# Editing a minibinder against a galactose-inducible PTS IIA component

An arginine on one of the target's helices meets the starting binder in three ways at once: it forms a salt bridge, hydrogen-bonds to the backbone of a loop, and lies against an aromatic ring. It belongs to the galactose-inducible IIA component of a phosphotransferase system (PTS), and its partner is a 79-residue helical minibinder. All structures and effects on binding here are a prediction model's presumably reasonable guesses, not measurements.

Target sequence: MMEHIYMNLHETASSQAGVFAAIADIAYKAGICTSPEDVKKGLAEREALSTTGFQDGFAIPHTQTDAITKPALVIVRTETGIEWDAFDEKPCFFFLSLLIPKNEAGTTHLKALSALSRGLMDEAKRQKLLETRTNEDMLTVLETDILTREDV

Starting binder sequence: MSKRELIEEKFSKPKSVSKAFIWFLYQFKDYLDDESFYRVYAAEGSLVEDPSLSKEEVLERLKEALLEVIDEIEEREKR

Predicted structure:
């Protein structure tokens, strides 16, 4: 279960690097990481190995680095589409970013990543995410429909 | 066409390793249980992050890992 979930649903960044910077800034201000530059670098390096851009504007940028001190999920929605090399070759605008400490890179990270990706492949769950307008509603959808497939 | 044949065909001419993997997830999302989903992500991550492997080696080993998961599910369904 993810205890640290943060959101910016009105992000104005217009590039991939800008999205990574926004995620890192949120993590730093929330006390989740010790180095926003290392988080930004980790996100960029992981993305370069294999795109995290799915279908219909969703992406799951993620990284595991010593600069992250607590596992966290950072949700960012951008006002414009961002070039992401996504599976369907469309821009992305909804980012579910998983930030994991290096020493927790085992089962917790993989369970969260698999739950997020499986949720994003479900059209009804994608629509619930798109329809949320507040941080409280987003948290509810994440916890009830996306992240809790393994326990009740 | 069998699930094995679909995977072999897609992995013979992929646009990229990552797009072939995401295609697999979409193609088989309703067939994979939660444990199988976890396993394919673990395989993709370990192969993609291994700096000693060429892109071709990653693609081939990923294809083999995905086929293994599919074969195991099919074997369980026969029981």
């Amino acid at each position: 279960m993810m205890e640290h979930i943060y959101m910016n649903l009105h992000e104005t960044a217009s590039s991939q690097a800008g999205v990574f910077a926004a995620i890192a800034d949120i993590a730093y201000k929330a006390g989740i990481c010790t180095s926003p530059e290392d988080v930004k670098k980790g996100l960029a390096e992981r993305e370069a190995l294999s795109t995290t851009g799915f279908q219909d504007g969703f992406a799951i940028p993620h990284t595991q680095t010593d600069a992250i001190t607590k596992p966290a999920l950072v949700i960012v929605r951008t006002e414009t589409g961002i070039e992401w090399d996504a599976f369907d070759e469309k821009p992305c605008f909804f980012f579910l970013s998983l930030l994991i400490p290096k020493n927790e890179a085992g089962t917790t990270h993989l369970k969260a990543l698999s739950a997020l990706s499986r949720g994003l492949m479900d059209e009804a769950k994608r629509q619930k995410l798109l329809e949320t307008r507040t941080n409280e509603d987003m948290l509810t959808v994440l916890e009830t429909d996306i992240l809790t497939r393994e326990d009740v | 066409m069998s699930k094995r044949e679909l995977i072999e065909e897609k992995f013979s001419k992929p646009k990229s390793v990552s797009k072939a993997f995401i295609w697999f997830l979409y193609q088989f999302k309703d067939y994979l249980d939660d444990e199988s989903f976890y396993r394919v992500y673990a395989a993709e991550g370990s192969l993609v992050e291994d700096p000693s492997l060429s892109k071709e080696e990653v693609l081939e080993r990923l294809k083999e890992a995905l086929l293994e998961v599919i074969d195991e599910i099919e074997e369980r369904e026969k029981r």

That arginine is the target's Arg118, and the binder surrounds it with Leu32, Asp33, Asp34 and Phe37. Binder helix 2 covers target Phe54, Phe87 and Met121. Binder helix 3 runs along the target helix bearing Leu110, Leu113 and Ser117, and also reaches target Arg46 and Ser50.

Each trial edits the running best, initially the starting design, and is compared with it.

## Trial 1: S18N and K19R

With S18N and K19R, both in helix 2, predicted binding is weaker. Binder Asn18 rests against target Ser50, as the serine does. Binder Lys19 lies against target Asp85 and Phe87 and forms a salt bridge with Asp85. Arginine keeps that bridge, adds one to target Glu89 and hydrogen-bonds to the backbone of Ala86 and Phe87, but loses the packing. The extra polar bonds may not repay that loss, though either edit could be responsible. Neither is kept.

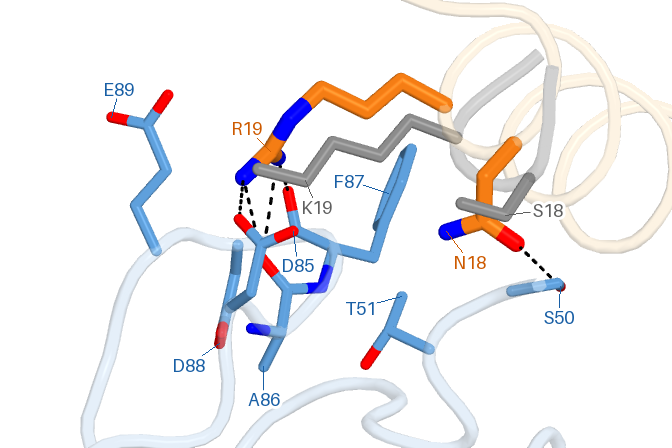
K19R and S18N near target Ser50, Asp85, Phe87 and Glu89, with old side chains gray, new ones orange and target residues blue. Dashes in these pictures mark polar contacts in a single prediction; only those that persist from model to model count as bonds in the text.

## Trial 2: F37M, A42S, S46E and R76E

Together, F37M, A42S, S46E and R76E are predicted to be strongly deleterious. In the running best, binder Phe37 leans on target Arg118 and binder Ala42 on target Leu110, while binder Ser46 and Arg76 have no lasting contact with the target. The variant cannot be placed reliably, so its contacts are unknown. Losing an aromatic face and putting a hydroxyl beside a leucine are both plausible costs. All four edits are dropped.

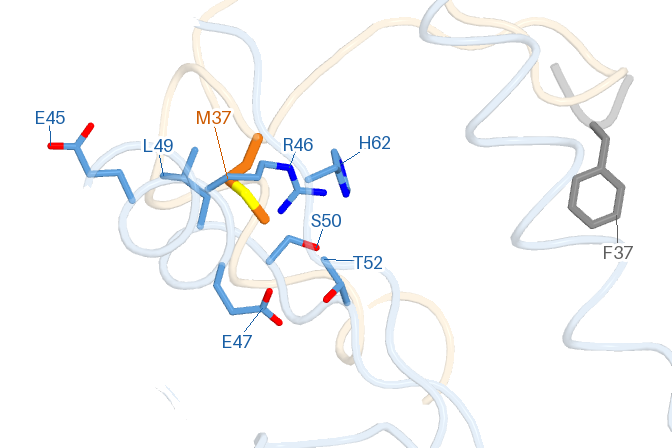
F37M, with the variant overlaid on the earlier design's pose and target residues including Arg46, Leu49, Ser50 and His62.

## Trial 3: K19L and L25Y

The design carrying K19L and L25Y is predicted to bind far more weakly, and no trustworthy complex emerges. A leucine at binder position 19 cannot reproduce the salt bridge to target Asp85. Binder Leu25 sits against target Phe54 and Met121, where a larger, more polar tyrosine might fit poorly. The two effects cannot be separated, and the starting design stays.

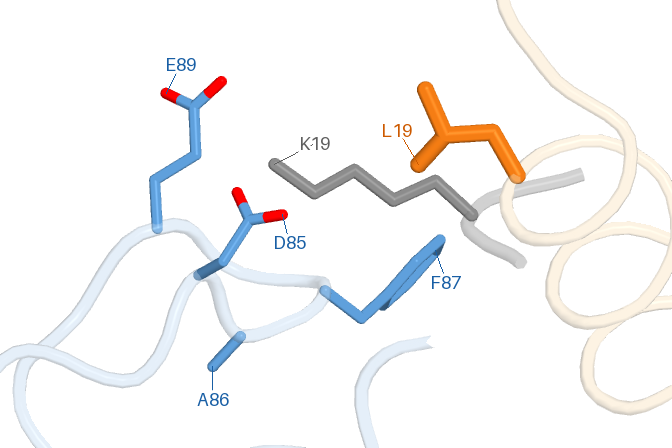
K19L beside target Asp85, Ala86, Phe87 and Glu89.

## Trial 4: E44L and E49F

E44L and E49F, in helix 3, are predicted to be very harmful. Binder Glu44 pairs with target Arg46 and hydrogen-bonds to Ser50, whereas binder Glu49 only grazes target Arg46 and Leu49. How the variant would sit is uncertain. Removing two negative charges near an arginine may be the problem, and both edits are discarded.

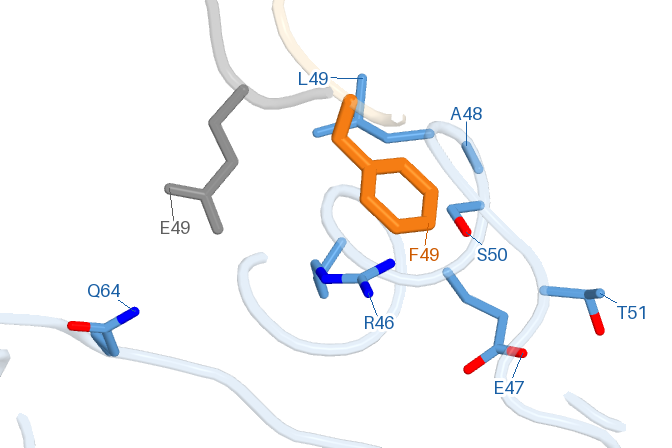
E49F, with the variant superimposed on the earlier design's pose, near target Arg46, Leu49, Ser50 and Gln64.

## Trial 5: K29W and V48I

Predicted binding is stronger with K29W and V48I. In helix 2, binder Lys29 touches only target Met121. Tryptophan spreads over both Met121 and Asp122, and its backbone hydrogen-bonds to target Arg118. In helix 3, Val48 rests on target Leu49, while isoleucine merely brushes that area. Elsewhere, binder Ile22 gains contact with target Phe54, and binder Phe37 with target Ser117.

The broad indole ring is a tempting explanation, but neither edit is tested alone. Both enter the running best.

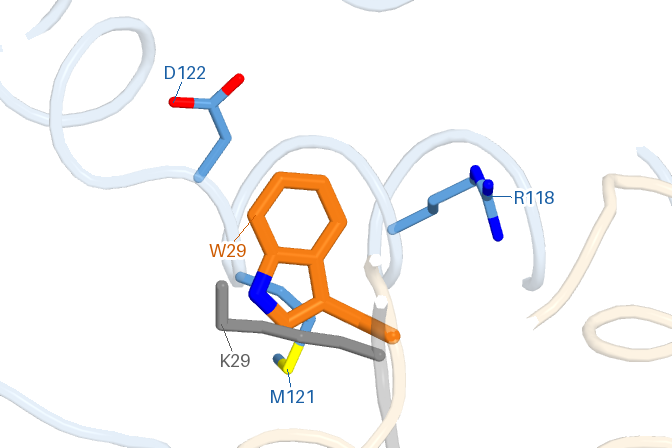
K29W with target Arg118, Met121 and Asp122.

## Trial 6: L32I

L32I, in the loop between helices 2 and 3, makes predicted binding much weaker. Both residues hydrogen-bond to target Arg118 through their backbone. The losses appear farther away: binder Lys15 gives up its salt bridge to target Glu89, and binder Lys19 and Tyr26 lose hydrogen bonds to the target backbone at Ala86 and Gln55. Isoleucine branches at the beta carbon, close to the main chain, which may strain the loop and shift helix 2. Leu32 stays.

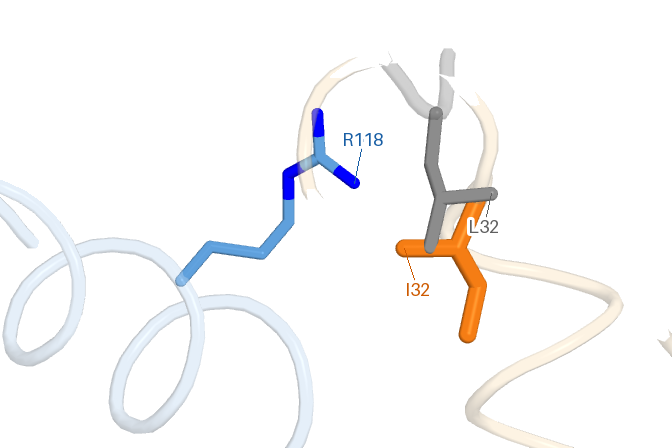
L32I next to target Arg118.

## Trial 7: G45E

G45E is predicted to be beneficial. Binder Gly45, in helix 3, makes no consistent contact with the target. Glutamate forms a salt bridge with target Arg46, hydrogen-bonds to His62 and lies against Leu110 and Leu113. It appears to fill a vacant space, with its methylene groups suiting the leucines and its carboxylate suiting the polar residues. Replacing glycine also tends to stabilize a helix. Binder Tyr38 gains contact with target Ser114, and the edit is carried forward.

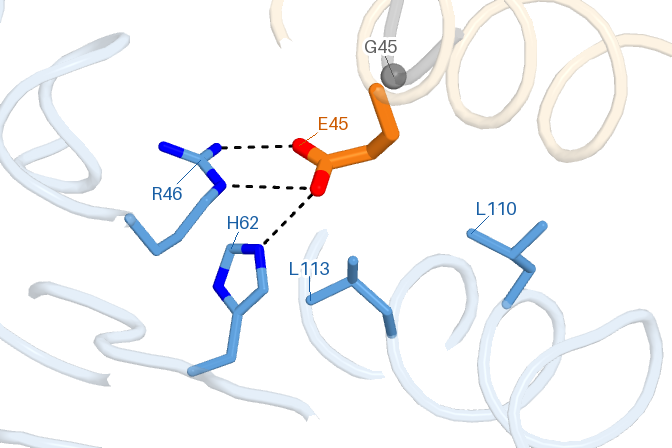
G45E among target Arg46, His62, Leu110 and Leu113.

## Trial 8: Y26K and I48V

Combining Y26K with the reversion I48V is predicted to be deleterious. Binder Tyr26 contacts target Phe54, Gln55, Phe87 and Met121 and hydrogen-bonds to the Gln55 backbone. Lysine still bonds to Gln55 and touches Phe87, but leaves Phe54 and Met121. At binder position 48, isoleucine now rests on target Ser50, which valine hardly reaches. A slender, charged chain probably covers the hydrophobic patch less well than a ring, although the reversion may contribute. Neither edit is retained.

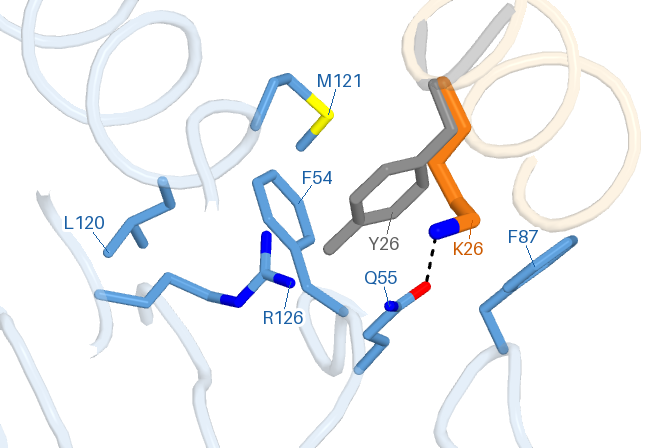
Y26K with target residues including Phe54, Gln55, Phe87 and Met121.

## Trial 9: I22M and E45L

After I22M and E45L, the binder is predicted to bind more weakly. Binder Met22 keeps isoleucine's contacts with target Phe54 and Phe87 and extends to Thr51, Thr52 and Gly53. Binder Leu45 retains only target Leu110, losing Arg46, His62 and Leu113, and binder Glu44 loses its hydrogen bond to target Ser50. The losses around position 45 may dominate, or methionine may crowd the target loop. The running best is unchanged.

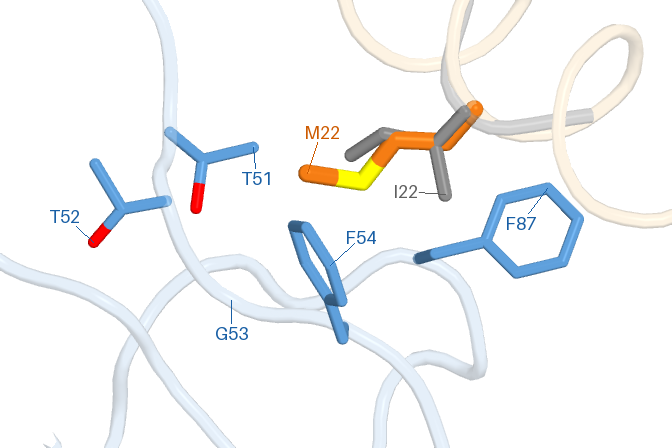
I22M beside target Thr51, Thr52, Gly53, Phe54 and Phe87.

## Trial 10: D33S

The loop edit D33S is predicted to be neutral. The backbone of binder Asp33 hydrogen-bonds to target Arg118, whereas serine makes only glancing contact. Binder Asp34 also loses its salt bridge to target Arg149. These bonds seem to add little, perhaps because water can replace them. The edit is not adopted in this trial.

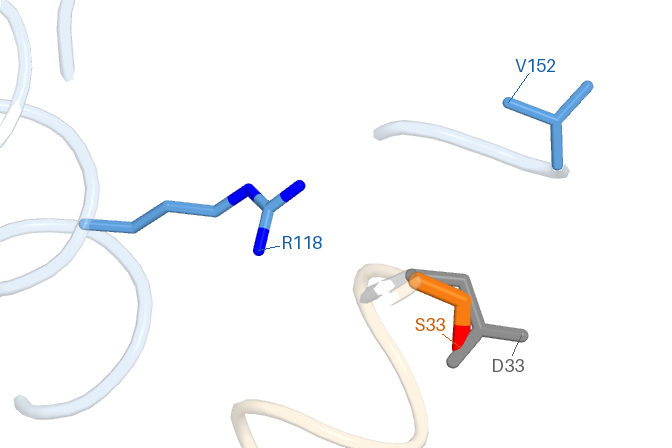
D33S with target Arg118 and Val152.

## Trial 11: W29N, D33S, Y41V and E44Y

As a set, W29N, D33S, Y41V and E44Y are predicted to be helpful. Binder Asn29 keeps tryptophan's contact with target Met121, gives up Asp122 and hydrogen-bonds to Arg118. Binder Ser33 again lacks the backbone bond to that arginine.

In helix 3, Tyr41 lies against target Leu113 and hydrogen-bonds to Ser117, while the smaller valine fits against Leu113 and Ser114. Binder Tyr44 preserves glutamate's hydrogen bond to target Ser50. Glu44 has no salt bridge to target Arg46 by this stage, so its charge may be expendable.

The contacts do not clearly explain the gain. D33S alone is predicted to be neutral, which points to the other edits or their combination. All four are carried forward.

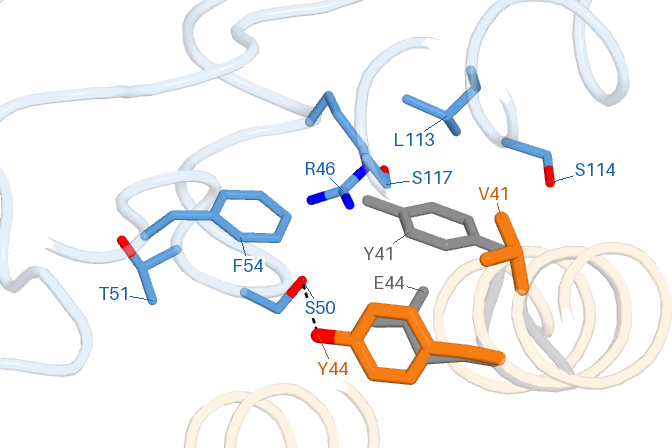
Y41V and E44Y near target Arg46, Ser50, Leu113, Ser114 and Ser117.

## Trial 12: L32V

Predicted binding is weaker with L32V. The backbone bond to target Arg118 survives, and binder Ser16 and Ser18 gain hydrogen bonds to target Ser50. However, binder Tyr26 loses its contact with target Phe54 and its bond to Gln55, and binder Lys15 parts from target Glu89. Valine is beta-branched like isoleucine, supporting the idea that this shape displaces helix 2. Leucine is kept.

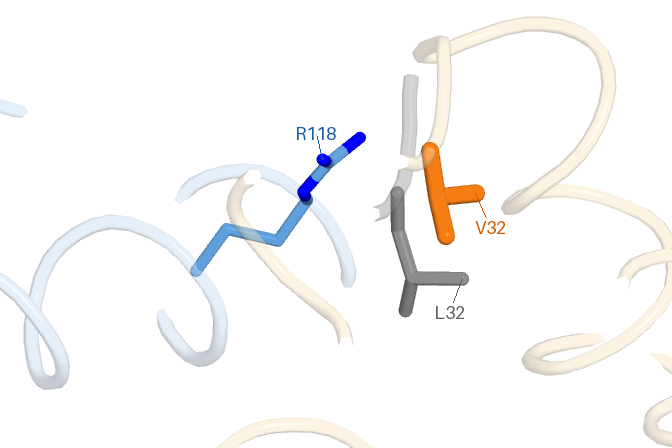
L32V beside target Arg118.

## Trial 13: E45M

E45M is predicted to be harmless, with no clear gain. Methionine loses glutamate's interactions with target Arg46 and His62 but still reaches both Leu110 and Leu113. Charge therefore seems optional at binder position 45. What may matter is a long, flexible side chain spanning both leucines, which neither glycine nor the leucine of trial 9 provides. Glu45 remains.

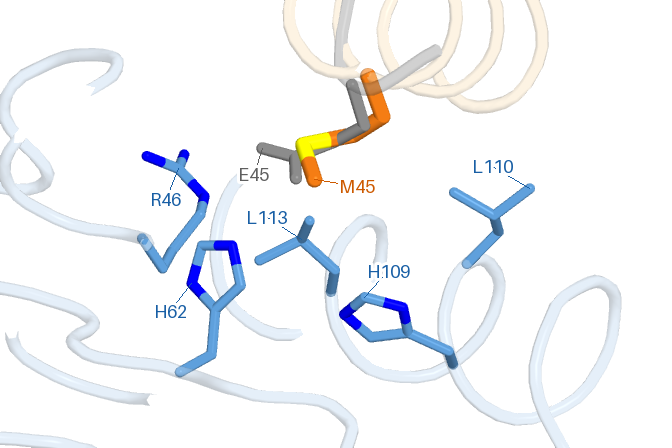
E45M among target Arg46, His62, His109, Leu110 and Leu113.

## Trial 14: L32Q

L32Q leaves predicted binding about the same. The backbone still bonds to target Arg118. Binder Lys15 again loses its bridge to target Glu89, so that loss alone is unlikely to explain trials 6 and 12. Glutamine is polar, but it resembles leucine in size and has no beta branch, suggesting that shape matters more here than hydrophobicity. The running best keeps Leu32.

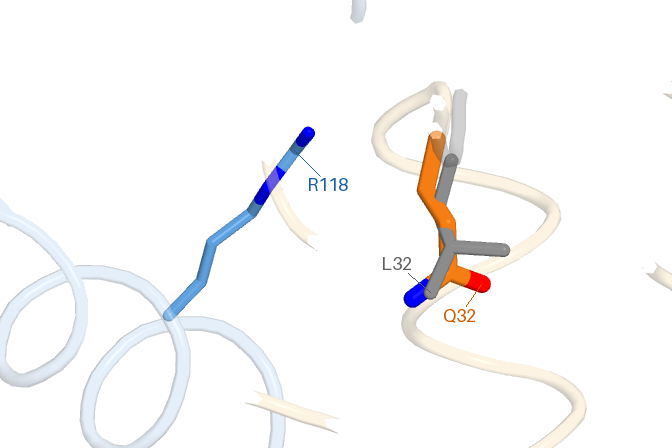
L32Q with target Arg118.

## Trial 15: E49S

E49S is predicted to be neutral. Binder Glu49 only skims target Arg46, Leu49 and Gln64, and serine skims Leu49 alone. A position at the rim of the interface presumably has little to lose. The edit is not taken up.

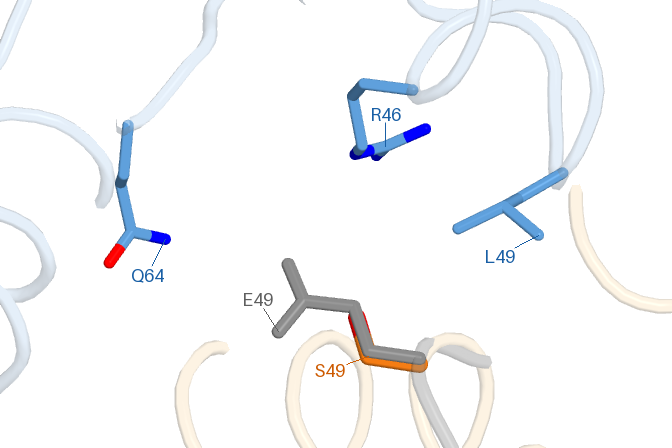
E49S near target Arg46, Leu49 and Gln64.

## Trial 16: L32W

With L32W, the design is predicted to bind much more weakly. The backbone bond to target Arg118 persists, so the contacts do not account for the result. The indole may simply be too bulky for this loop, and the edit is rejected.

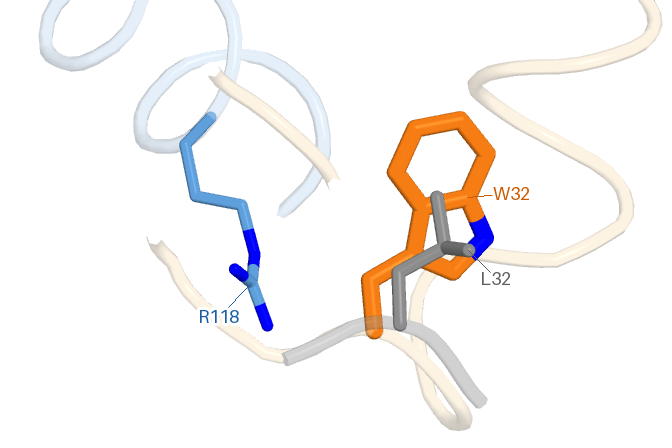
L32W alongside target Arg118.

## The overall best design

The best design comes from trial 11 and is predicted to bind far more tightly than the start, with a confidently modelled interface. Its net edits are K29N, D33S, Y41V, E44Y, G45E and V48I.

Final binder sequence: MSKRELIEEKFSKPKSVSKAFIWFLYQFNDYLSDESFYRVVAAYESLIEDPSLSKEEVLERLKEALLEVIDEIEEREKR

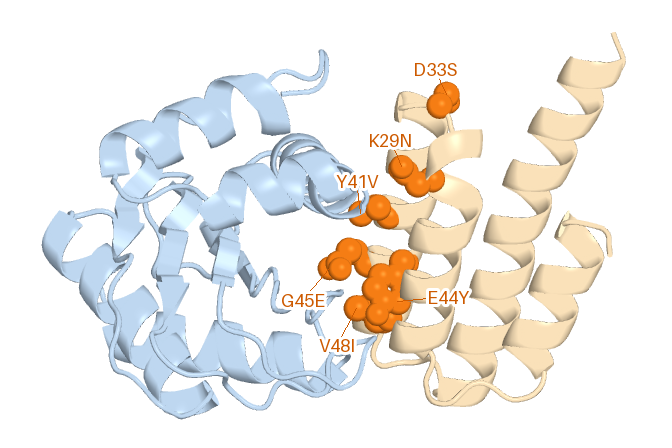
The whole final complex, with the target pale blue, the binder pale orange and side chains that differ from the start as orange spheres.

## What this target wants from a binder

Along binder helix 2, the predictions favor hydrophobic and aromatic cover for target Phe54, Phe87 and Met121, supplied by Ile22, Trp23, Leu25 and Tyr26. Binder Lys19 adds packing and a positive charge beside target Asp85. Variants altering positions 19, 22, 25 or 26 all have weaker predicted binding, though each carries two edits.

Around target Arg118, the favored design offers the acidic Asp34, the aromatic Phe37 and hydrogen bonds from Asn29 and the backbone of residue 32. Leucine or glutamine suits position 32, while beta-branched residues and tryptophan are best avoided.

Along binder helix 3, the clearest predicted preference is a long, flexible residue at position 45, glutamate or methionine, that reaches target Leu110 and Leu113. Binder Tyr38 and Val41 cover the same target helix, and Tyr44 hydrogen-bonds to target Ser50. Binder positions 33 and 49 tolerate serine, but the predictions argue against making positions 44 and 49 both purely hydrophobic near target Arg46.